The target was the SUKH-4 immunity protein of a toxin-antitoxin system from Virgisporangium ochraceum.

Target sequence: MSLSRDCRWSRTRAYCPAGAHICRCARVREAAVVTHIELQAAFGNDPIRTMPGRVAEQYVSRLHDRRILTEVGLPESLLEILFFSDLGTGTPTTVGDLLHDPRLPGDIVIANGLGGLACLSAQDGTVYWHRPGDERSLGLVNSSLDHFVACLHRIWLHLRDLDLEYGEYDRESPAELGRELRRIAADVHDVDPPSFDSPVRYRQTVVFHALRYLVQE

Starting binder sequence: MYILIFIKYMNKEELIEALEIMINRAKEFAIAHGLSSEDKPDKDFVSPFEKLLEKLKSSEDMSEEELEKLKDEVMEIIKKFEKFKKEV

Predicted structure:
Amino acid sequence: MSLSRDCRWSRTRAYCPAGAHICRCARVREAAVVTHIELQAAFGNDPIRTMPGRVAEQYVSRLHDRRILTEVGLPESLLEILFFSDLGTGTPTTVGDLLHDPRLPGDIVIANGLGGLACLSAQDGTVYWHRPGDERSLGLVNSSLDHFVACLHRIWLHLRDLDLEYGEYDRESPAELGRELRRIAADVHDVDPPSFDSPVRYRQTVVFHALRYLVQE
Amino acid sequence: MYILIFIKYMNKEELIEALEIMINRAKEFAIAHGLSSEDKPDKDFVSPFEKLLEKLKSSEDMSEEELEKLKDEVMEIIKKFEKFKKEV
Repeated sequence: MSLSRDCRWSRTRAYCPAGAHICRCARVREAAVVTHIELQAAFGNDPIRTMPGRVAEQYVSRLHDRRILTEVGLPESLLEILFFSDLGTGTPTTVGDLLHDPRLPGDIVIANGLGGLACLSAQDGTVYWHRPGDERSLGLVNSSLDHFVACLHRIWLHLRDLDLEYGEYDRESPAELGRELRRIAADVHDVDPPSFDSPVRYRQTVVFHALRYLVQE
Repeated sequence: MYILIFIKYMNKEELIEALEIMINRAKEFAIAHGLSSEDKPDKDFVSPFEKLLEKLKSSEDMSEEELEKLKDEVMEIIKKFEKFKKEV
């Protein structure tokens, strides 16, 4: 099996040893497809932007990724902690262009967040985390773009269901907020279990920063 | 804007990370719109963010007062950038 036998890949794909068991998991389990309509309904007034088909054909190598970017899309941000690339505008930004590193020429930046970038691998379609200048920050975010959008959708539904005006919620119970954090984590784990085996904790960081703020004044 | 609220509570290292985000967002915007380094996004947003980032990284003994002033500067540039994006 080529997925687990020999991970002879570049240092930028060093998490393929994690990928040895990740690659197997990703092939066995596919995320439920979140539709554009479902995602837009969840995000309400925040427009879900899609990539134009001609742009996707020119810049996105994998057909599955093209379909997600063109047919489903991404919001503008998750609580302004994670800012997604504006898919509807012009030329997508590659990791190589943004970081001036030609060793990563085909990978597209799909989100920009505290502690790094979420990048779409042109080689295998994984979504990985990268902080410029910190190679230890490399790690799996999600097994695929499908999983990424499904996890994003679940996280936002939980955050929205907290019905938070961040000033109002801090009058209730921090213990109740902690239980919601655990529910979010469990739901995300259910969607994409390999993402929890990664040493990169971007998902917990994003959720923690969002909810830390909601607990404080 | 949630980011403006988050900045109020950031320590020095978190503010460095936020500036890196804003620099990347400004560069992405310029790339997406085919803008050169002499156009408004680079001159009015990337360069000022980079200047503030260098000031943060070069100072090991930054006072809380100095940090709060830098936060105010960061927030003002963010507001201008977000307004500029909406006008484009």

Structures and binding outcomes alike were predicted in silico rather than measured, with each outcome drawn from a model's score for the interface.

## Candidate 1: A32K

A32K, in the binder's second helix, was superior to the starting design by the score and became the reference, the design on which further substitutions were made. The starting binder could not be placed reliably on the target. Lys32, however, hydrogen-bonded to the backbone of target Asp86, Thr89 and Thr91 and lay against the first two. A lysine amino group can serve several carbonyl oxygens in a loop, which probably gave the helix an anchor that alanine could not provide.

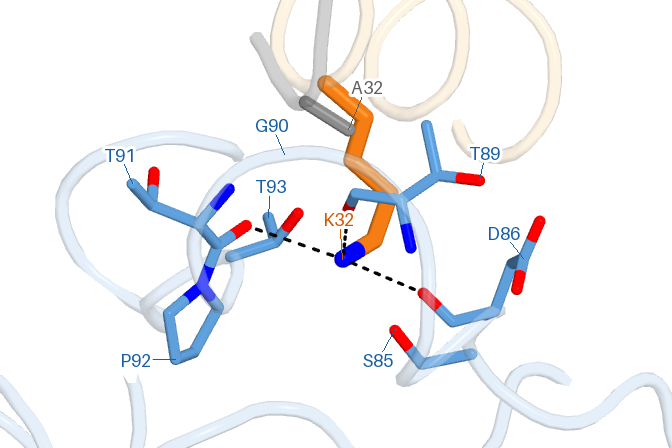
A32K beside target Asp86, Thr89 and Thr91, with the old side chain in gray, the new one in orange and target residues in blue. Each close-up shows one of several predicted models, with close polar atoms joined by dashes; the text counts only contacts that most of the models share.

## Candidate 2: E28R

With E28R, one turn earlier in the same helix, the candidate was predicted to bind far more weakly than the reference. Binder Glu28 had rested against target Ser85 and Thr93 and hydrogen-bonded to both, whereas the arginine variant had no dependable binding mode. A longer, positively charged donor presumably could not replace a carboxylate that accepts hydrogen bonds. Glu28 was kept.

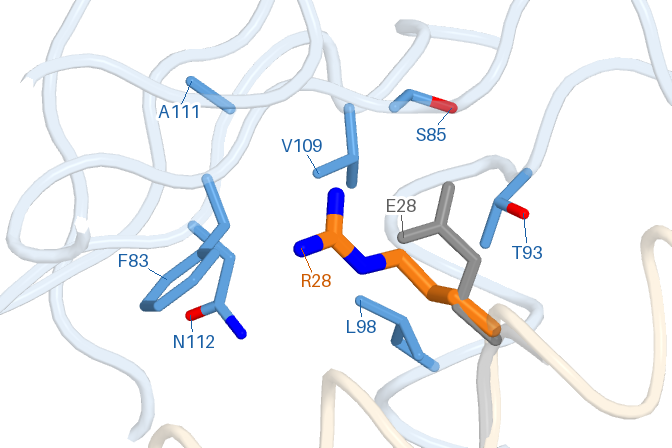
E28R overlaid on the earlier design's pose, near target Ser85 and Thr93.

## Candidate 3: I5L

The first-helix substitution I5L proved far inferior by the score and was discarded. Binder Ile5 had made no persistent contact with the target, yet its isomer left the placement of the whole binder uncertain. The contacts did not explain this, although altered packing within the binder was one possibility.

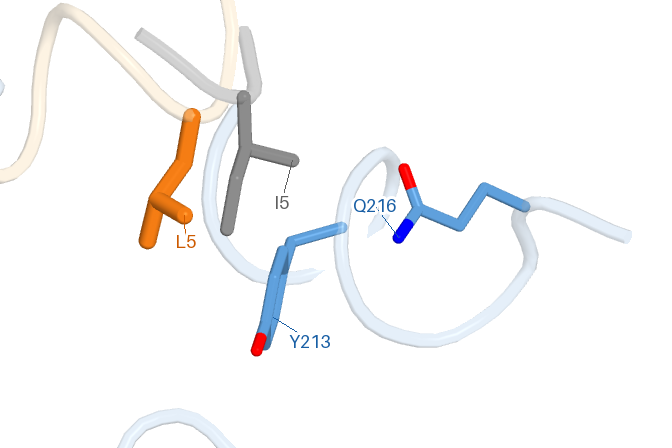
I5L superimposed on the earlier design's pose, with target Tyr213 and Gln216.

## Candidate 4: Y2L

Y2L, at the start of the first helix, was predicted to bind more tightly and was carried forward. Tyrosine and leucine both sat against target Leu79 and Glu80, and both used their backbone to hydrogen-bond to Glu80. The unchanged contacts left the gain unexplained; a less bulky side chain may simply have been easier to fit beside this loop.

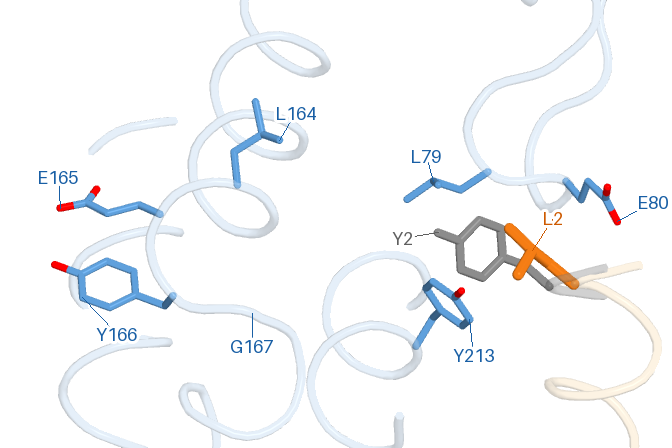
Y2L next to target Leu79 and Glu80.

## Candidate 5: Y9R

Y9R, near the end of the first helix, gave a candidate superior by the score, and this became the reference. Binder Tyr9 had only leaned on target Gln216. Arg9 hydrogen-bonded to the backbone of target Tyr213 and Gln216 and packed against Tyr213 and Glu217. The target's last helix ends here, and the free carbonyls of a helix C-terminus are good partners for a positive guanidinium group, a likely source of the gain.

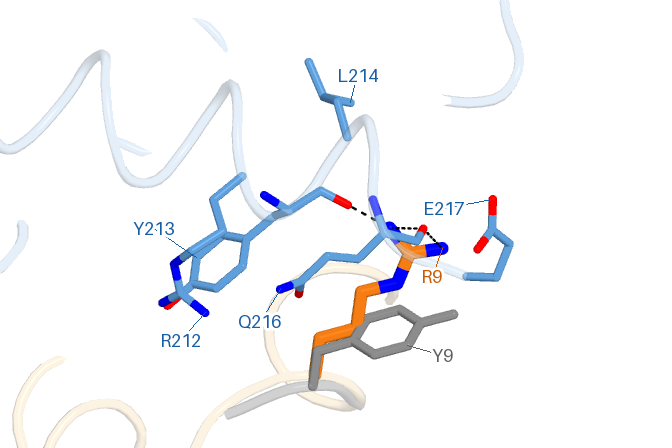
Y9R with target Tyr213, Gln216 and Glu217.

## Candidate 6: E13R

Reversing a charge early in the second helix with E13R left predicted binding essentially unchanged, and the reference stood. Neither glutamate nor arginine held a lasting contact with the target, which suggested that charge mattered little at this position.

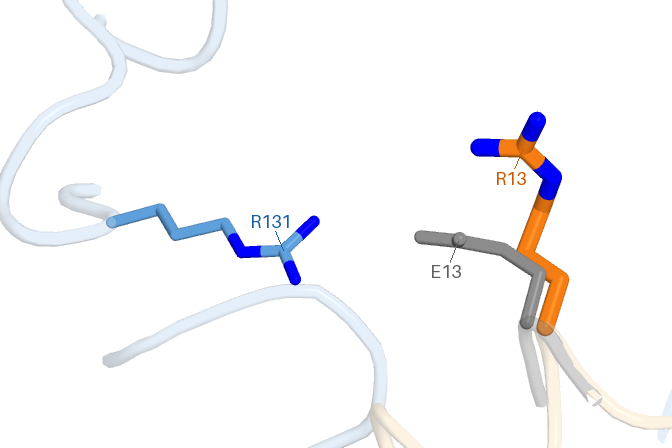
E13R shown with target Arg131.

## Candidate 7: N24V

Much weaker binding was predicted for N24V, in the middle of the second helix, and it was not adopted. Binder Asn24 had touched target Leu98, and valine reached Leu117 as well. Binder Met10 also gained target Leu114, and binder Ile21 gained Gly115 and Gly116.

Against this, the salt bridge from binder Glu20 to target Arg131 disappeared, as did the packing of binder Glu14 on target Tyr213 and of Ile21 on target Phe83. The branched, nonpolar side chain seemed to have shifted the helix, trading useful contacts for poorer ones.

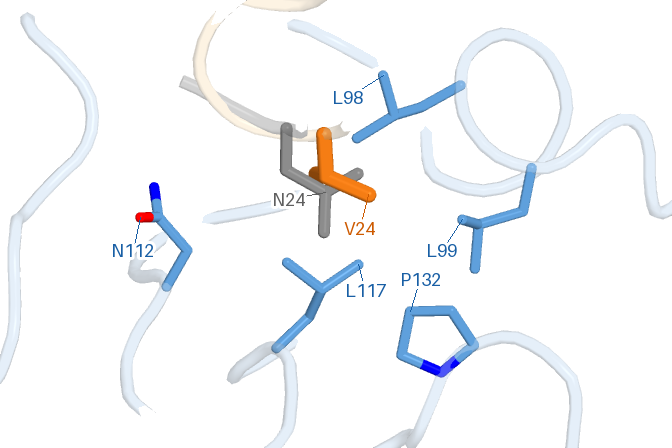
N24V near target Leu98 and Leu117.

## Candidate 8: M10H

M10H, in the loop joining the first two helices, was far inferior by the score, so methionine stayed. Binder Met10 had lain against target Tyr213, which histidine only grazed. A flexible, nonpolar thioether can mould itself to an aromatic ring, and the stiffer, more polar imidazole apparently could not reproduce that fit.

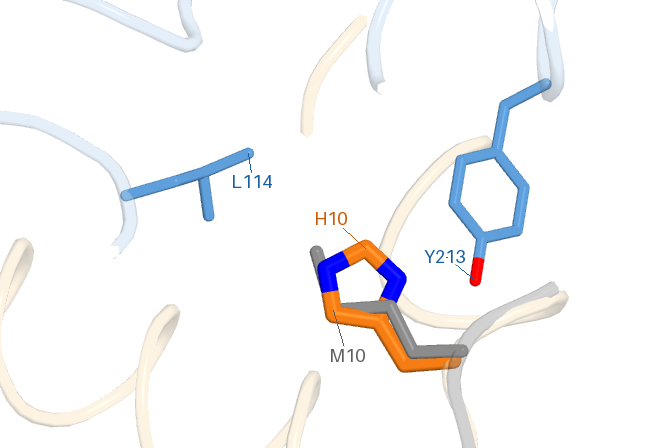
M10H with target Leu114 and Tyr213.

## Candidate 9: E28M

The candidate carrying E28M in the second helix was predicted to bind much more weakly and was set aside. Methionine packed against target Thr93, Leu98 and Val109 but gave up the glutamate's hydrogen bonds to Ser85 and Thr93. Contact with Leu98 passed from binder Asn24 to Lys27, while binder Glu14 and His33 lost target Tyr213 and Thr89, respectively. Extra nonpolar contact appeared to be a poor exchange for the polar interactions.

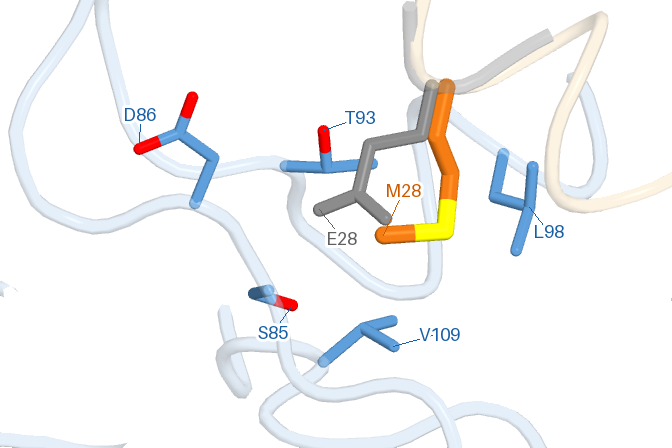
E28M among target Ser85, Thr93, Leu98 and Val109.

## Candidate 10: F6Y

F6Y, in the first helix, was about level with the reference by the score and was not retained. Binder Phe6 had nestled against target Ile81, Tyr213 and Leu214. Tyrosine kept these neighbours, added Leu79, Glu80 and Ala210, and hydrogen-bonded to the Leu79 backbone. The salt bridge between binder Glu20 and target Arg131 was lost, however, which may have cancelled the local gain.

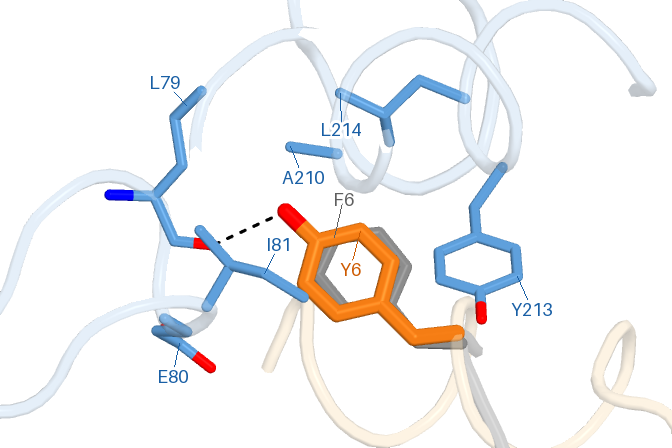
F6Y among target Leu79, Ile81, Tyr213 and Leu214.

## Candidate 11: K32S

K32S, in the second helix, weakened predicted binding, and lysine was retained. Serine still touched target Thr89 but made none of the lysine's hydrogen bonds to the backbone of Asp86, Thr89 and Thr91. Binder Glu28 also lost its hydrogen bond to target Thr93, and binder His33 its contact with Thr89. Polarity alone thus seemed insufficient without the length to reach the loop.

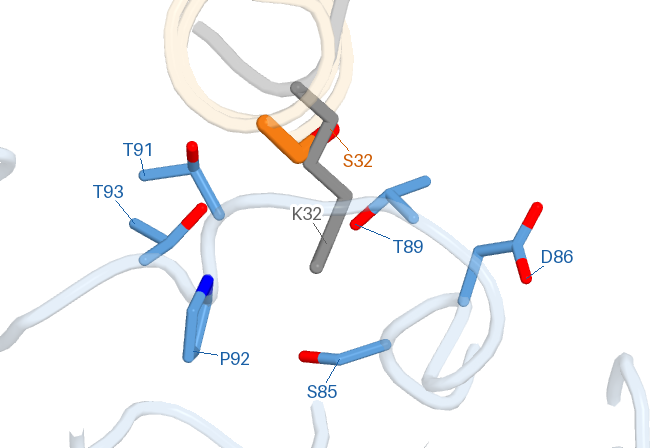
K32S beside target Asp86, Thr89 and Thr91.

## Candidate 12: L2K

The score hardly distinguished L2K, in the first helix, from the reference, which kept its leucine. Lysine preserved the packing against target Leu79 and Glu80 and the main-chain hydrogen bond to Glu80, although binder Met10 and Glu14 both lost contact with target Tyr213. Its methylene groups probably stood in for leucine, and its charge produced no salt bridge with Glu80.

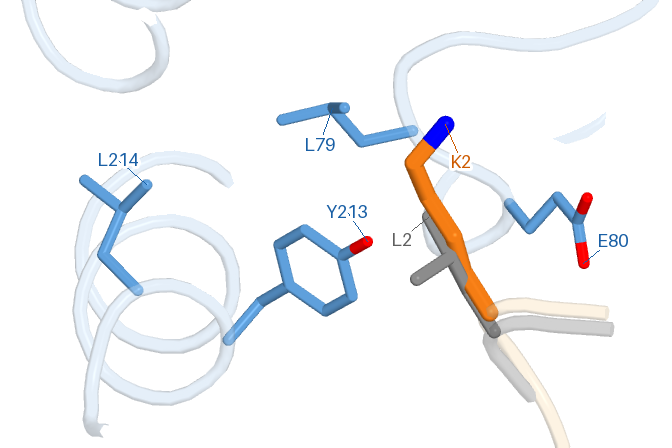
L2K next to target Leu79 and Glu80.

## Candidate 13: R9M

R9M, near the end of the first helix, was far inferior by the score and was dropped. Binder Arg9 had hydrogen-bonded to the backbone of target Tyr213 and Gln216; with methionine, no reliable arrangement of the complex emerged. Methionine is also long and flexible, so the result pointed to the charged, hydrogen-bonding tip of arginine as the important feature.

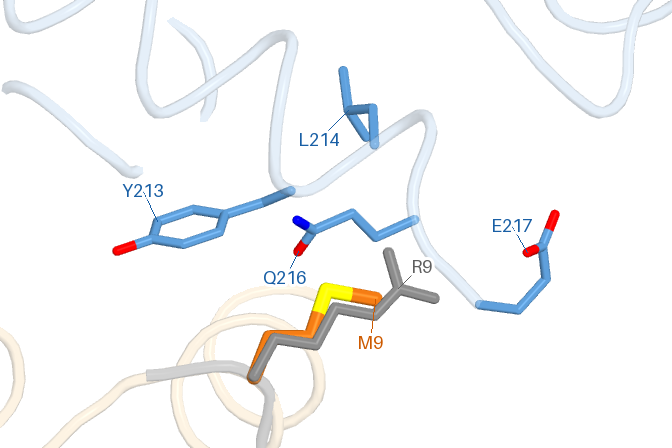
R9M overlaid on the earlier design's pose, near target Tyr213, Gln216 and Glu217.

## Candidate 14: N24I

With N24I in the second helix, the binder was predicted to bind far more weakly, and asparagine remained. Isoleucine extended the contact with target Leu98 to Leu117 and Pro132, while binder Ile21 gained target Gly116 and binder Arg25 gained target Asn112. The losses matched those with valine: binder Glu14, Glu20 and Ile21 parted from target Tyr213, Arg131 and Phe83, respectively. This repetition supported the idea that a β-branched hydrophobe here changed how the helix sat.

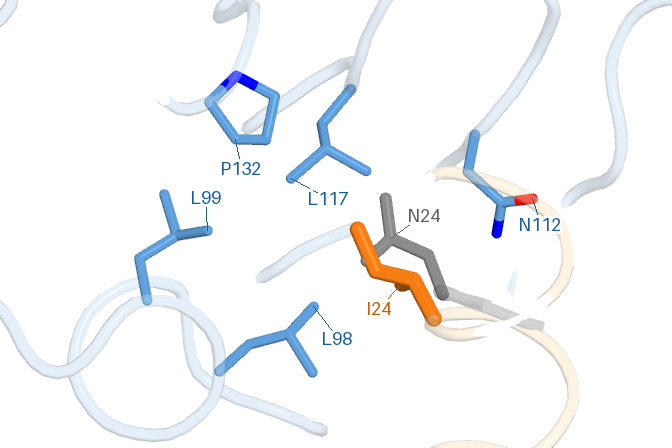
N24I near target Leu98, Leu117 and Pro132.

## Candidate 15: E28S

E28S made the candidate far inferior by the score, so the second helix kept its glutamate. Serine hydrogen-bonded to target Thr93 but lost the bond to Ser85 and the packing against both, and binder His33 came away from target Thr89. Together with the arginine and methionine results, this suggested that the site called for both the reach of glutamate and its two accepting oxygens.

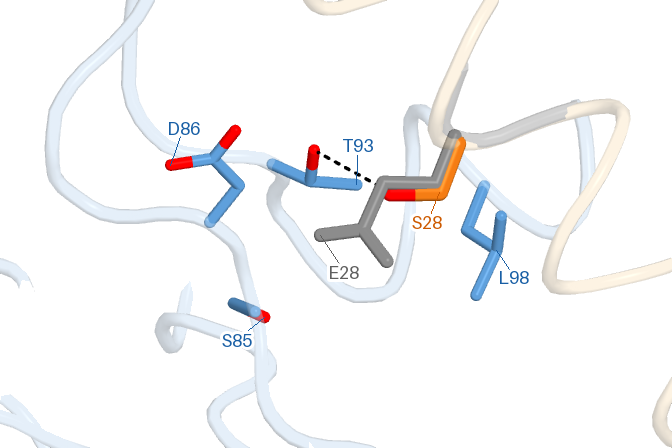
E28S with target Ser85 and Thr93.

## Candidate 16: K27A

Weaker binding was predicted for K27A, in the second helix, and the reference was unchanged. Binder Lys27 had only brushed target Leu98 and His100. Alanine kept a marginal contact with Leu98, and binder Asn24 even gained a hydrogen bond to target Asn112. These small changes offered no clear reason for the decline.

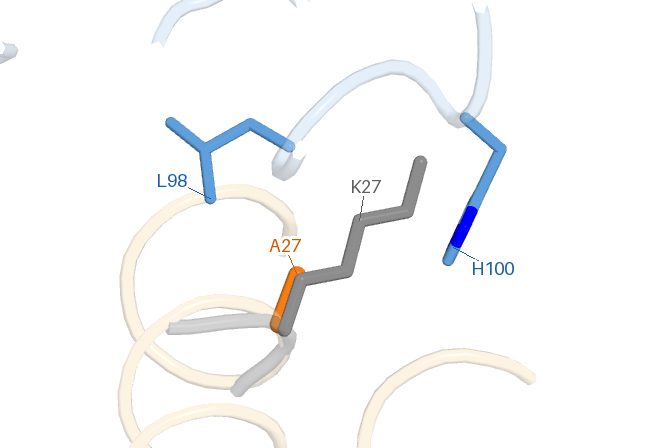
K27A near target Leu98 and His100.

## Candidate 17: R25F

R25F, also in the second helix, was far inferior by the score and was rejected. Binder Arg25 had rested on target Phe83, but the phenylalanine variant could not be positioned with any certainty. Arginine can lie against an aromatic ring while keeping its tip hydrated, a combination that a second rigid ring may have been unable to imitate.

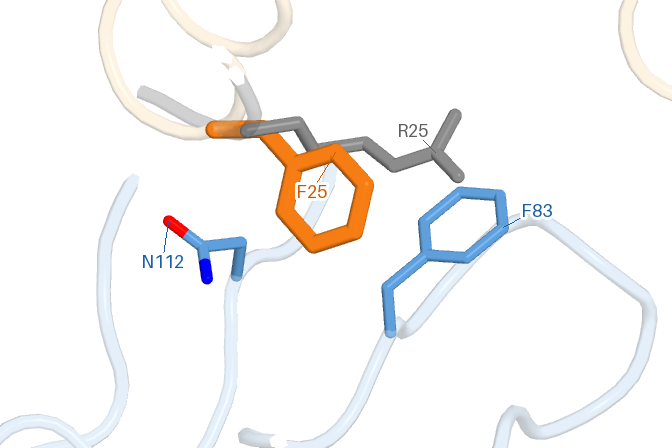
R25F superimposed on the earlier design's pose, with target Phe83 and Asn112.

## Candidate 18: I21T

The second-helix substitution I21T was predicted to tighten binding and gave a new reference. Binder Ile21 had packed against target Phe83, Asn112, Gly113 and Leu114, with a hydrogen bond from its backbone to Asn112. Threonine kept the packing on the first three and hydrogen-bonded instead to the backbone of Leu114 and Gly115. Its methyl and hydroxyl groups probably suited a site where an aromatic ring adjoins the exposed main chain of a glycine-rich loop.

Elsewhere, binder Glu14 gained packing and a hydrogen bond with target His209, and binder Glu17 formed a main-chain hydrogen bond with the backbone of target Gly115. Binder Lys32 stopped packing against target Thr89 but kept its hydrogen bonds.

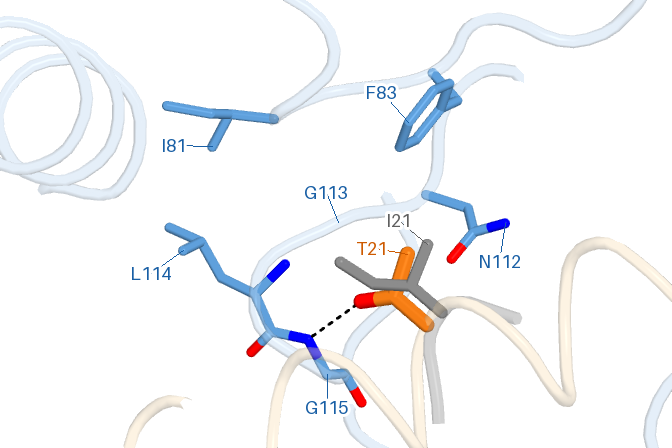
I21T with target Phe83, Asn112, Gly113, Leu114 and Gly115.

## The resulting design

The best design overall carried Y2L+Y9R+I21T+A32K. It was far superior to the starting design by the score, and its interface was predicted with confidence.

Final binder sequence: MLILIFIKRMNKEELIEALETMINRAKEFAIKHGLSSEDKPDKDFVSPFEKLLEKLKSSEDMSEEELEKLKDEVMEIIKKFEKFKKEV

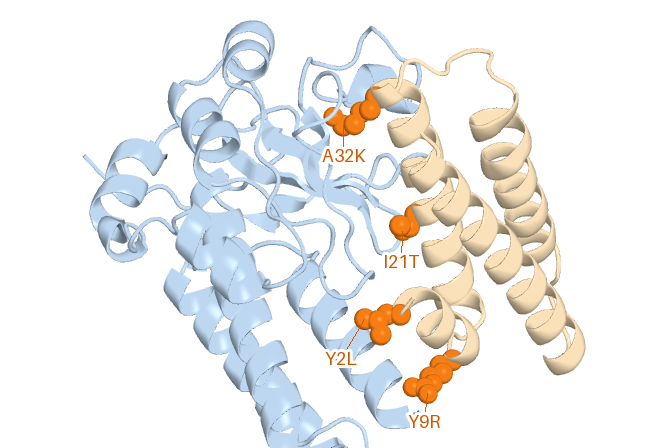
The whole final complex, with the target in pale blue, the binder in pale orange and the side chains of Y2L+Y9R+I21T+A32K as orange spheres.

## What the predictions favored

Above all, the predictions favored polar side chains able to reach the target's backbone: Lys32 at the loop from target Asp86 to Thr91, Arg9 at the end of the target's last helix, and Thr21 at target Leu114 and Gly115. Binder Glu28, bridging target Ser85 and Thr93, tolerated none of the replacements tried.

Packing centred on the target's aromatic residues. Target Tyr213 was best served by binder Met10 and a ring at position 6, either phenylalanine or tyrosine, and target Phe83 by binder Arg25 alongside Ile3 and Thr21. Binder position 2, which bonded to target Glu80 through its backbone, preferred leucine or lysine to tyrosine, while position 13 accepted either charge.

The predictions disfavored valine or isoleucine at binder position 24, methionine at 9, histidine at 10, phenylalanine at 25 and short side chains at 32. They also favored leaving binder Ile5 and Lys27 alone, despite their scant contact with the target. Added hydrophobic contact brought no predicted benefit when it came at the expense of the Glu28 hydrogen bonds or the salt bridge from binder Glu20 to target Arg131.